# Nanobody variants against the Flavobacteriaceae type VI secretion system amidase effector protein 4

Target sequence: MVKFIAIWNNHPGFANLCNFANQCAIRMGATFLKSNINMNTFKGVICWTPEHKKCNHVLRAQELADWMLTQPNKFGNASVKRETTHKDYRNKKGLVFFKDGWGAMDHIDIWNGSEMKAGSKDYFSKAKEVWFWELP

Starting nanobody, numbered sequentially rather than by an antibody scheme: EVQLQESGGGLVQAGGSLRLSCAASGRTFSIYSTGWFRQAPGKEREFVAEIIWSDGSTYYADSVKGRFTISRDNAKNTVYLQMNSLKPEDTAVYYCAALDASPQPEDYWGQGTQVTVSS

All structures and binding effects described here were computed, and none was observed in an experiment.

## CDR contacts around target Phe20 and Trp48

Candidate 1, the P105E variant, was predicted to bind the target far worse than the starting design, which served as the first template. In the binder's CDR3, Pro105 had rested against target Phe20 and Leu59 while its backbone hydrogen-bonded to target Arg60. With glutamate there, no reliable binding pose emerged. A flexible, charged side chain probably suited this nonpolar patch poorly, and the loop may also have missed the stiffness of the proline ring.

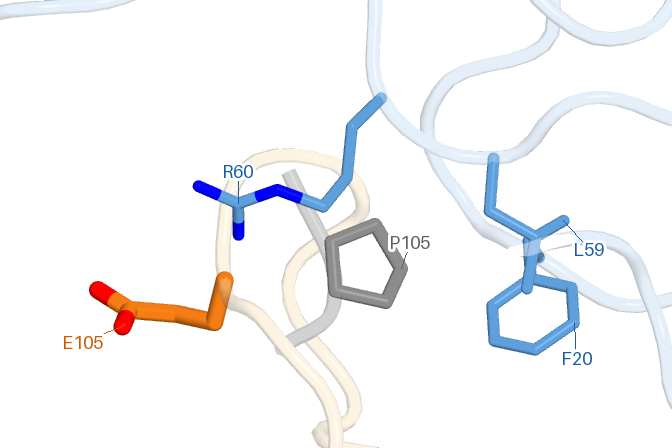
P105E overlaid on the template's pose, with the old side chain in gray, the new one in orange and target Phe20, Leu59 and Arg60 in blue. Here and below, any dashes link polar atoms that lie close in one sampled model; the description keeps to bonds found in a majority of the models.

Candidate 2 tried Y32W+E106D; binding to the target dropped, per the model. Binder Tyr32 in CDR1 had lain against target Asn19 and Phe20, whereas binder Glu106 in CDR3 only grazed target Arg60. The variant could not be placed with confidence. Tryptophan may have been too bulky for the tyrosine's space, but its effect could not be separated from that of the shortened acid.

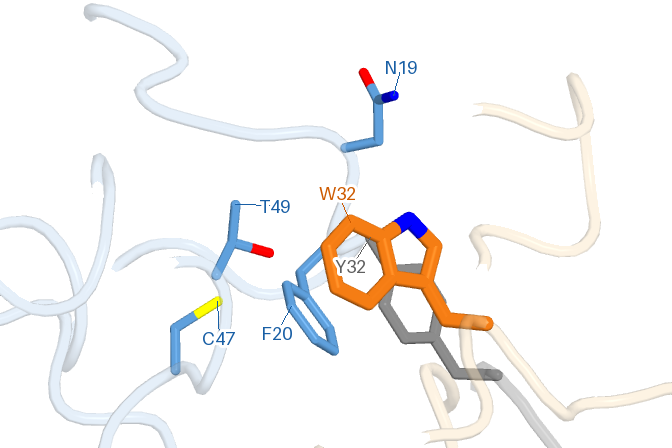
Y32W with target Asn19, Phe20, Cys47 and Thr49.

Candidate 3, the binder bearing E50M+P105F, was modelled as engaging the target far less tightly than the template did. Binder Glu50 in CDR2 had touched target Trp48 and hydrogen-bonded to both the backbone and side chain of target Thr49. Methionine could not be expected to replace those bonds, and phenylalanine put a large ring where the compact proline had fitted. Either change might explain why no dependable pose was found.

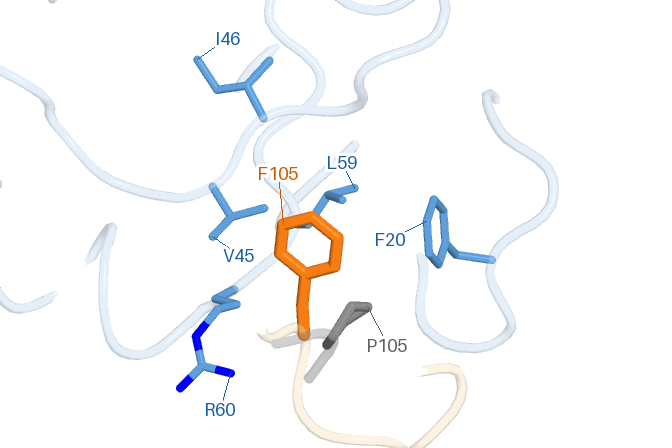
P105F overlaid on the template's pose, with target Phe20, Val45, Ile46, Leu59 and Arg60.

Per the model, Y32M+E106H in candidate 4 probably lowered affinity for the target by a wide margin. The pair removed the aromatic ring beside target Asn19 and Phe20 and the negative charge near target Arg60, and the binder's position became uncertain. Methionine may have been a poor substitute for a flat ring, although the lost charge could also have mattered.

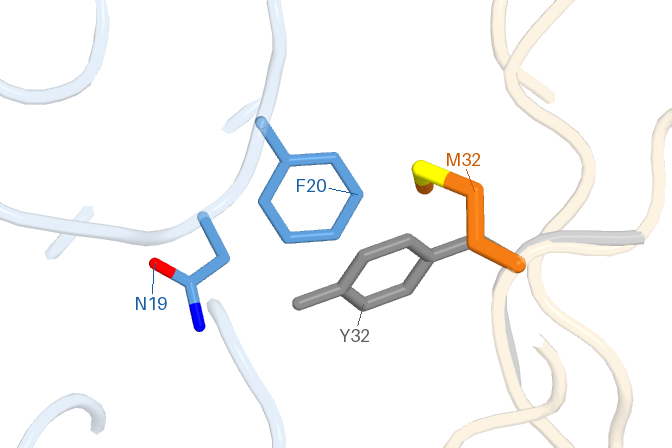
Y32M overlaid on the template's pose, with target Asn19 and Phe20.

## CDR3 near target Ala61 and the hydrophobic contacts

Candidate 5, the P103S+Q104D variant, was predicted to bind worse. Binder Pro103 had only brushed target Asn22, while binder Gln104 had hydrogen-bonded to the backbone of target Ala61. The variant gave no trustworthy complex. Serine may have loosened the loop, and aspartate was both shorter than glutamine and unable to donate a side-chain hydrogen bond.

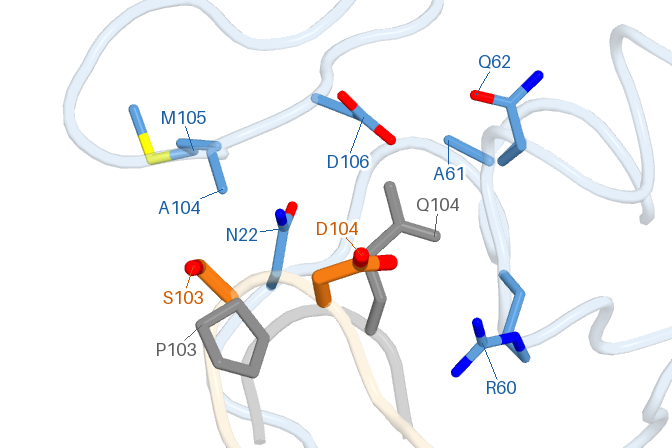
P103S+Q104D with target Asn22, Arg60, Ala61, Met105 and Asp106 among the residues drawn.

Candidate 6 tried E50I+L99S; modelled binding fell steeply. Leu99 in the binder's CDR3 had nestled against target Trp48 and Leu59, and serine offered little nonpolar surface in its place. Isoleucine, meanwhile, had no way to make the bonds from binder Glu50 to target Thr49. No pose was well supported, plausibly because two contacts around the same tryptophan were disturbed at once.

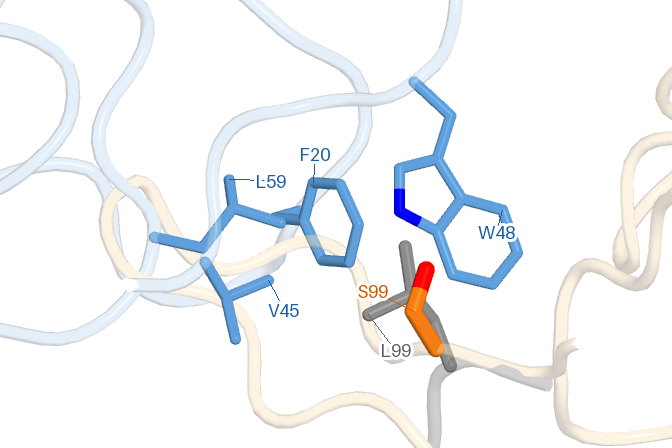
L99S overlaid on the template's pose, with target Phe20, Val45, Trp48 and Leu59.

Candidate 7, bearing Q104E alone, was expected to engage the target less tightly than the template. Glutamate kept the shape of glutamine but exchanged its amide for a negative charge, and the binder could no longer be placed reliably. Loss of the bond to target Ala61 was one possible cause, and repulsion from nearby target Asp106 another. Both also fitted the earlier aspartate result.

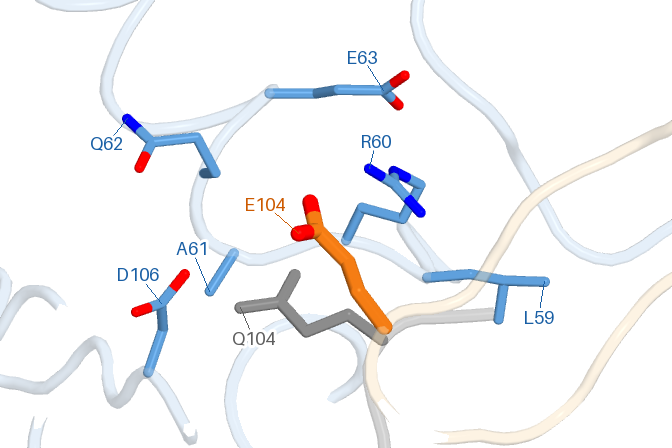
Q104E overlaid on the template's pose, with target Leu59 through Glu63 and Asp106.

Per the model, Y32K+P105T in candidate 8 probably cut affinity sharply. Both original binder residues had leaned on target Phe20, and their replacements, one charged and one polar, were likely poorer partners for its ring. No credible pose showed which mattered more. The starting design remained the template.

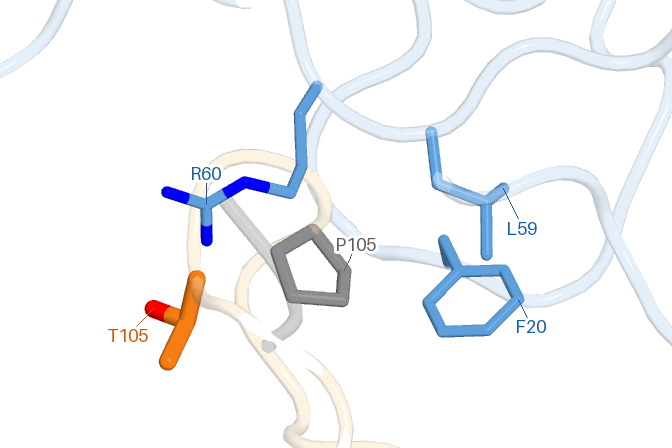
P105T overlaid on the template's pose, with target Phe20, Leu59 and Arg60.

Candidate 9, the A98F+Q104K variant, was predicted to bind better and became the template. Binder Lys104 gave up the glutamine's bond to target Ala61 but lay against target Asp106 and formed a salt bridge with it. It also hydrogen-bonded to the backbone of target Ala104 and, through its own backbone, to target Arg60. Binder residue 98 hardly reached target Trp48 as either alanine or phenylalanine. The contacts pointed to the lysine, though this pair alone could not establish that.

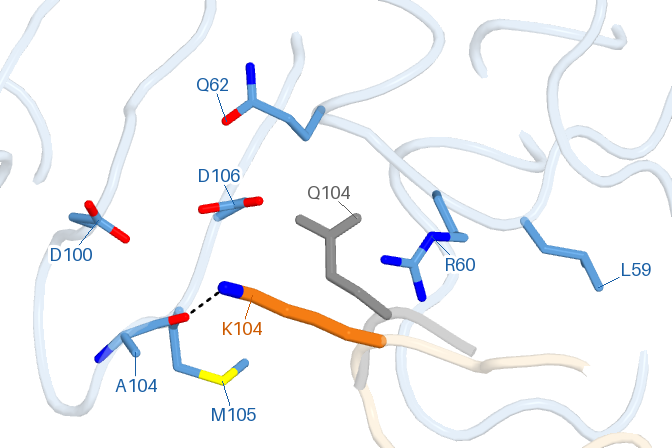
Q104K with target Arg60, Asp100, Ala104, Met105 and Asp106 among the residues drawn.

## The surroundings of target Trp48

Candidate 10 tried Y59Q; binding dropped heavily, per the model. In the template, binder Tyr59 of CDR2 had covered target Thr49 and Pro50. With glutamine, the complex had no well-defined arrangement. Aromatic rings stack well on proline, and this single mutation suggested that a flexible amide could not supply the same broad surface.

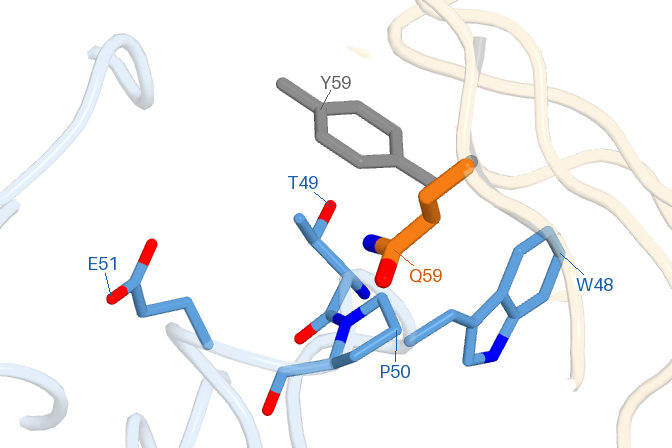
Y59Q overlaid on the template's pose, with target Trp48, Thr49, Pro50 and Glu51.

Candidate 11, bearing Y32E+A97P, was computed to hold the target far less tightly than the template. Glutamate replaced the ring beside target Asn19 and Phe20, while proline replaced a small residue touching target Trp48 and may have distorted the base of CDR3. The pose was unresolved. Every replacement of binder Tyr32 had fared poorly, but always alongside another mutation, so its importance remained an inference.

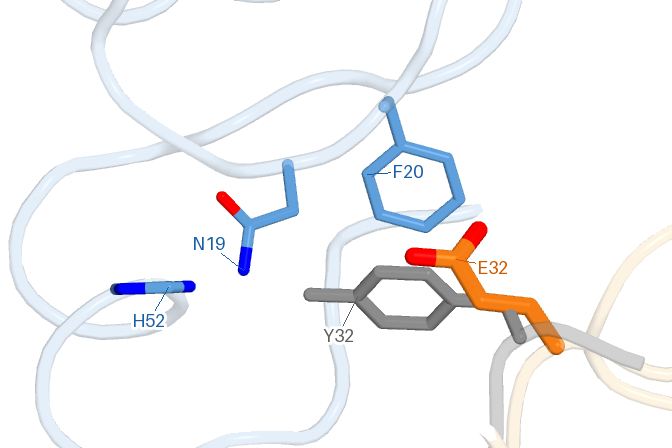
Y32E overlaid on the template's pose, with target Asn19, Phe20 and His52.

Per the model, F98A in candidate 12 probably boosted affinity, and the reversion was carried forward. Either side chain made only marginal contact with target Trp48, so the contacts did not explain the gain. The new template differed from the start by Q104K alone, which tied the earlier predicted improvement to the lysine.

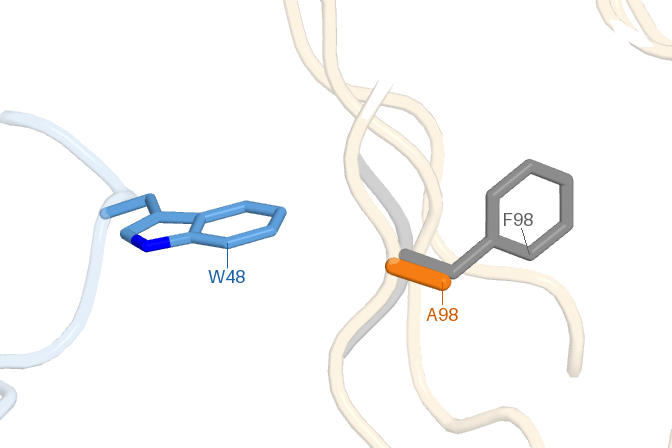
F98A with target Trp48.

Candidate 13, the T34M+D107E variant, bound better in the prediction, and both mutations entered the template. Binder Asp107 had formed a salt bridge with target Arg60 in the preceding design. Glu107 instead settled against target Val45 and Trp48 and hydrogen-bonded to the tryptophan, presumably helped by the reach of its extra methylene. Binder Lys104 also regained a backbone bond to target Arg60. Residue 34 in CDR1 only skimmed target Trp48 before and after, but a contribution from methionine could not be excluded.

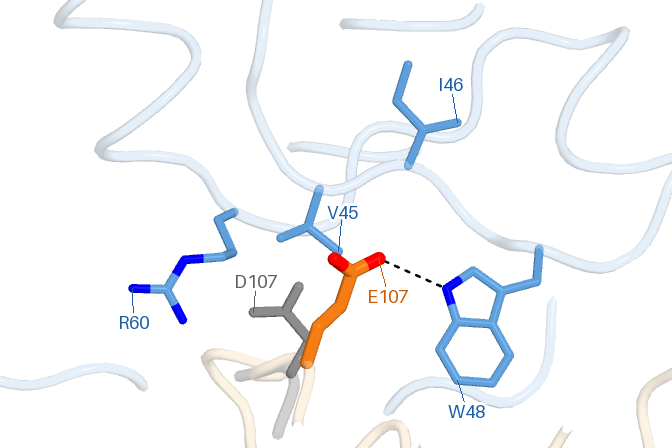
D107E with target Val45, Ile46, Trp48 and Arg60.

## CDR3 between target Ala21 and Arg60

Candidate 14 tried A101N+K104N; binding rose, per the model, and this design became the template. Binder Ala101 had scarcely met target Ala21, whereas Asn101 hydrogen-bonded to that residue's backbone and pressed against target Phe20. The backbone of binder Pro103 also gained a bond to target Asn22. Binder Asn104 lost the lysine's salt bridge to target Asp106 and its backbone bond to target Arg60, keeping only light contacts. The gains earlier in the loop apparently outweighed those losses.

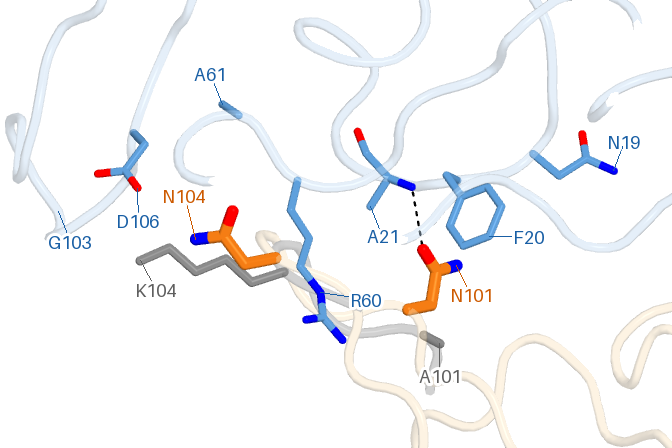
A101N+K104N with target Asn19, Phe20, Ala21, Arg60, Ala61, Gly103 and Asp106.

Candidate 15, bearing N104Y+E107M, was predicted to engage the target far less tightly than the template. Binder Met107 still touched target Val45 and Trp48 but lacked the hydrogen bond to the tryptophan, and binder Tyr104 now leaned on target Arg60. Elsewhere, binder Pro103 lost its bond to target Asn22, while binder Asn101 gained one to the backbone of target Asn19. The missing glutamate bond or a loop shifted by the bulky tyrosine could each have been responsible.

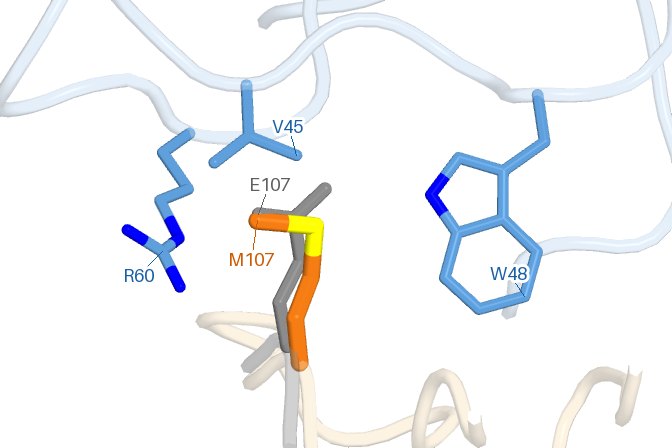
E107M with target Val45, Trp48 and Arg60.

Per the model, N101A in candidate 16 probably lowered affinity. Alanine kept no consistent contact with the target, giving up both the packing against target Phe20 and the bond to target Ala21. This single reversion supported a real role for binder Asn101 in the modelled complex, likely because its amide could reach backbone that a methyl group could not.

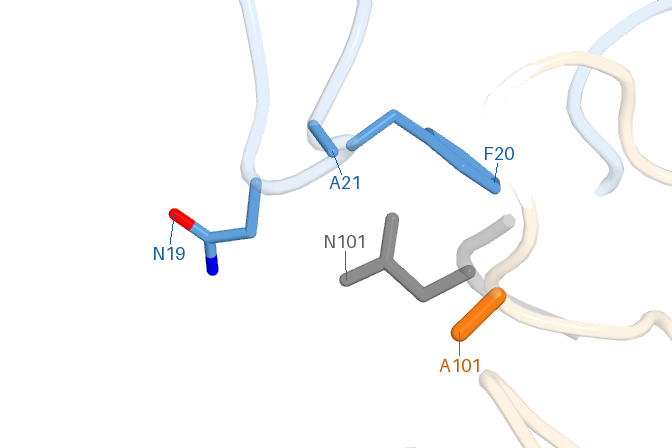
N101A with target Asn19, Phe20 and Ala21.

Candidate 17, the L99T+E106S variant, was predicted to bind far worse. In the template, binder Leu99 spanned target Phe20, Trp48 and Leu59, while binder Glu106 made only glancing contact with target Arg60. No convincing pose remained. Threonine, like serine earlier, was probably too short and polar to fill the leucine's space, although neither substitution was tested alone.

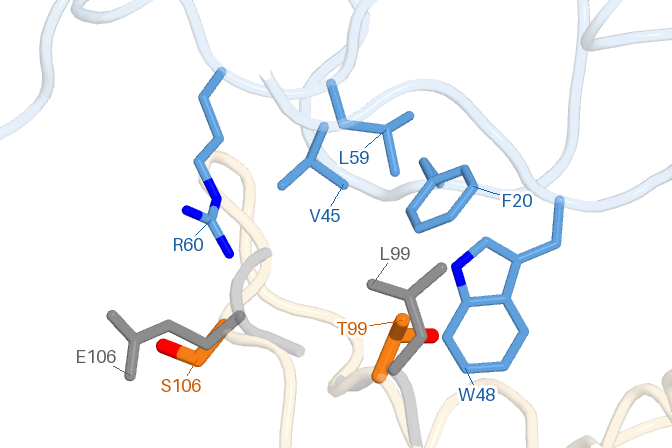
L99T+E106S overlaid on the template's pose, with target Phe20, Val45, Trp48, Leu59 and Arg60.

## The whole interface

The best design overall was candidate 14, which carried T34M+A101N+Q104N+D107E relative to the start. It was predicted to bind far better than the starting nanobody, and its interface was modelled with confidence.

Final sequence: EVQLQESGGGLVQAGGSLRLSCAASGRTFSIYSMGWFRQAPGKEREFVAEIIWSDGSTYYADSVKGRFTISRDNAKNTVYLQMNSLKPEDTAVYYCAALDNSPNPEEYWGQGTQVTVSS

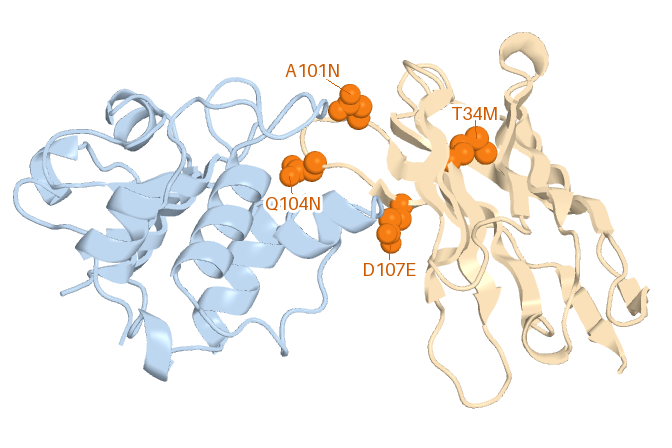
The whole final complex, with the target in pale blue, the binder in pale orange and the side chains that differ from the start as orange spheres.

The predictions favored a binder that surrounded target Trp48 and covered target Phe20 and Leu59. On the binder, framework Phe37 and Phe47, a small Ala97 and a hydrophobic Leu99 lined the tryptophan. Aromatic Tyr59 covered target Thr49 and Pro50, while Tyr32 and the compact Pro105 met target Phe20. Single mutations supported Tyr59 and Pro105; the others rested on paired mutations or, for the framework, on contacts alone.

Around that core, the predictions favored polar side chains able to reach a specific partner: binder Glu50 to target Thr49, binder Glu107 to target Trp48, and binder Asn101 to the backbone of target Ala21. Binder Pro103 added a backbone bond to target Asn22 and contact with target Met105. At binder position 104, lysine outranked glutamine, and asparagine was accommodated alongside Asn101.

The predictions disfavored an acid at binder position 104 and extra bulk at 98. They also went against every candidate that replaced Pro105, removed the tyrosine at 32 or 59, put a small polar residue at 99, or exchanged the glutamate at 50 or 107 for a nonpolar side chain.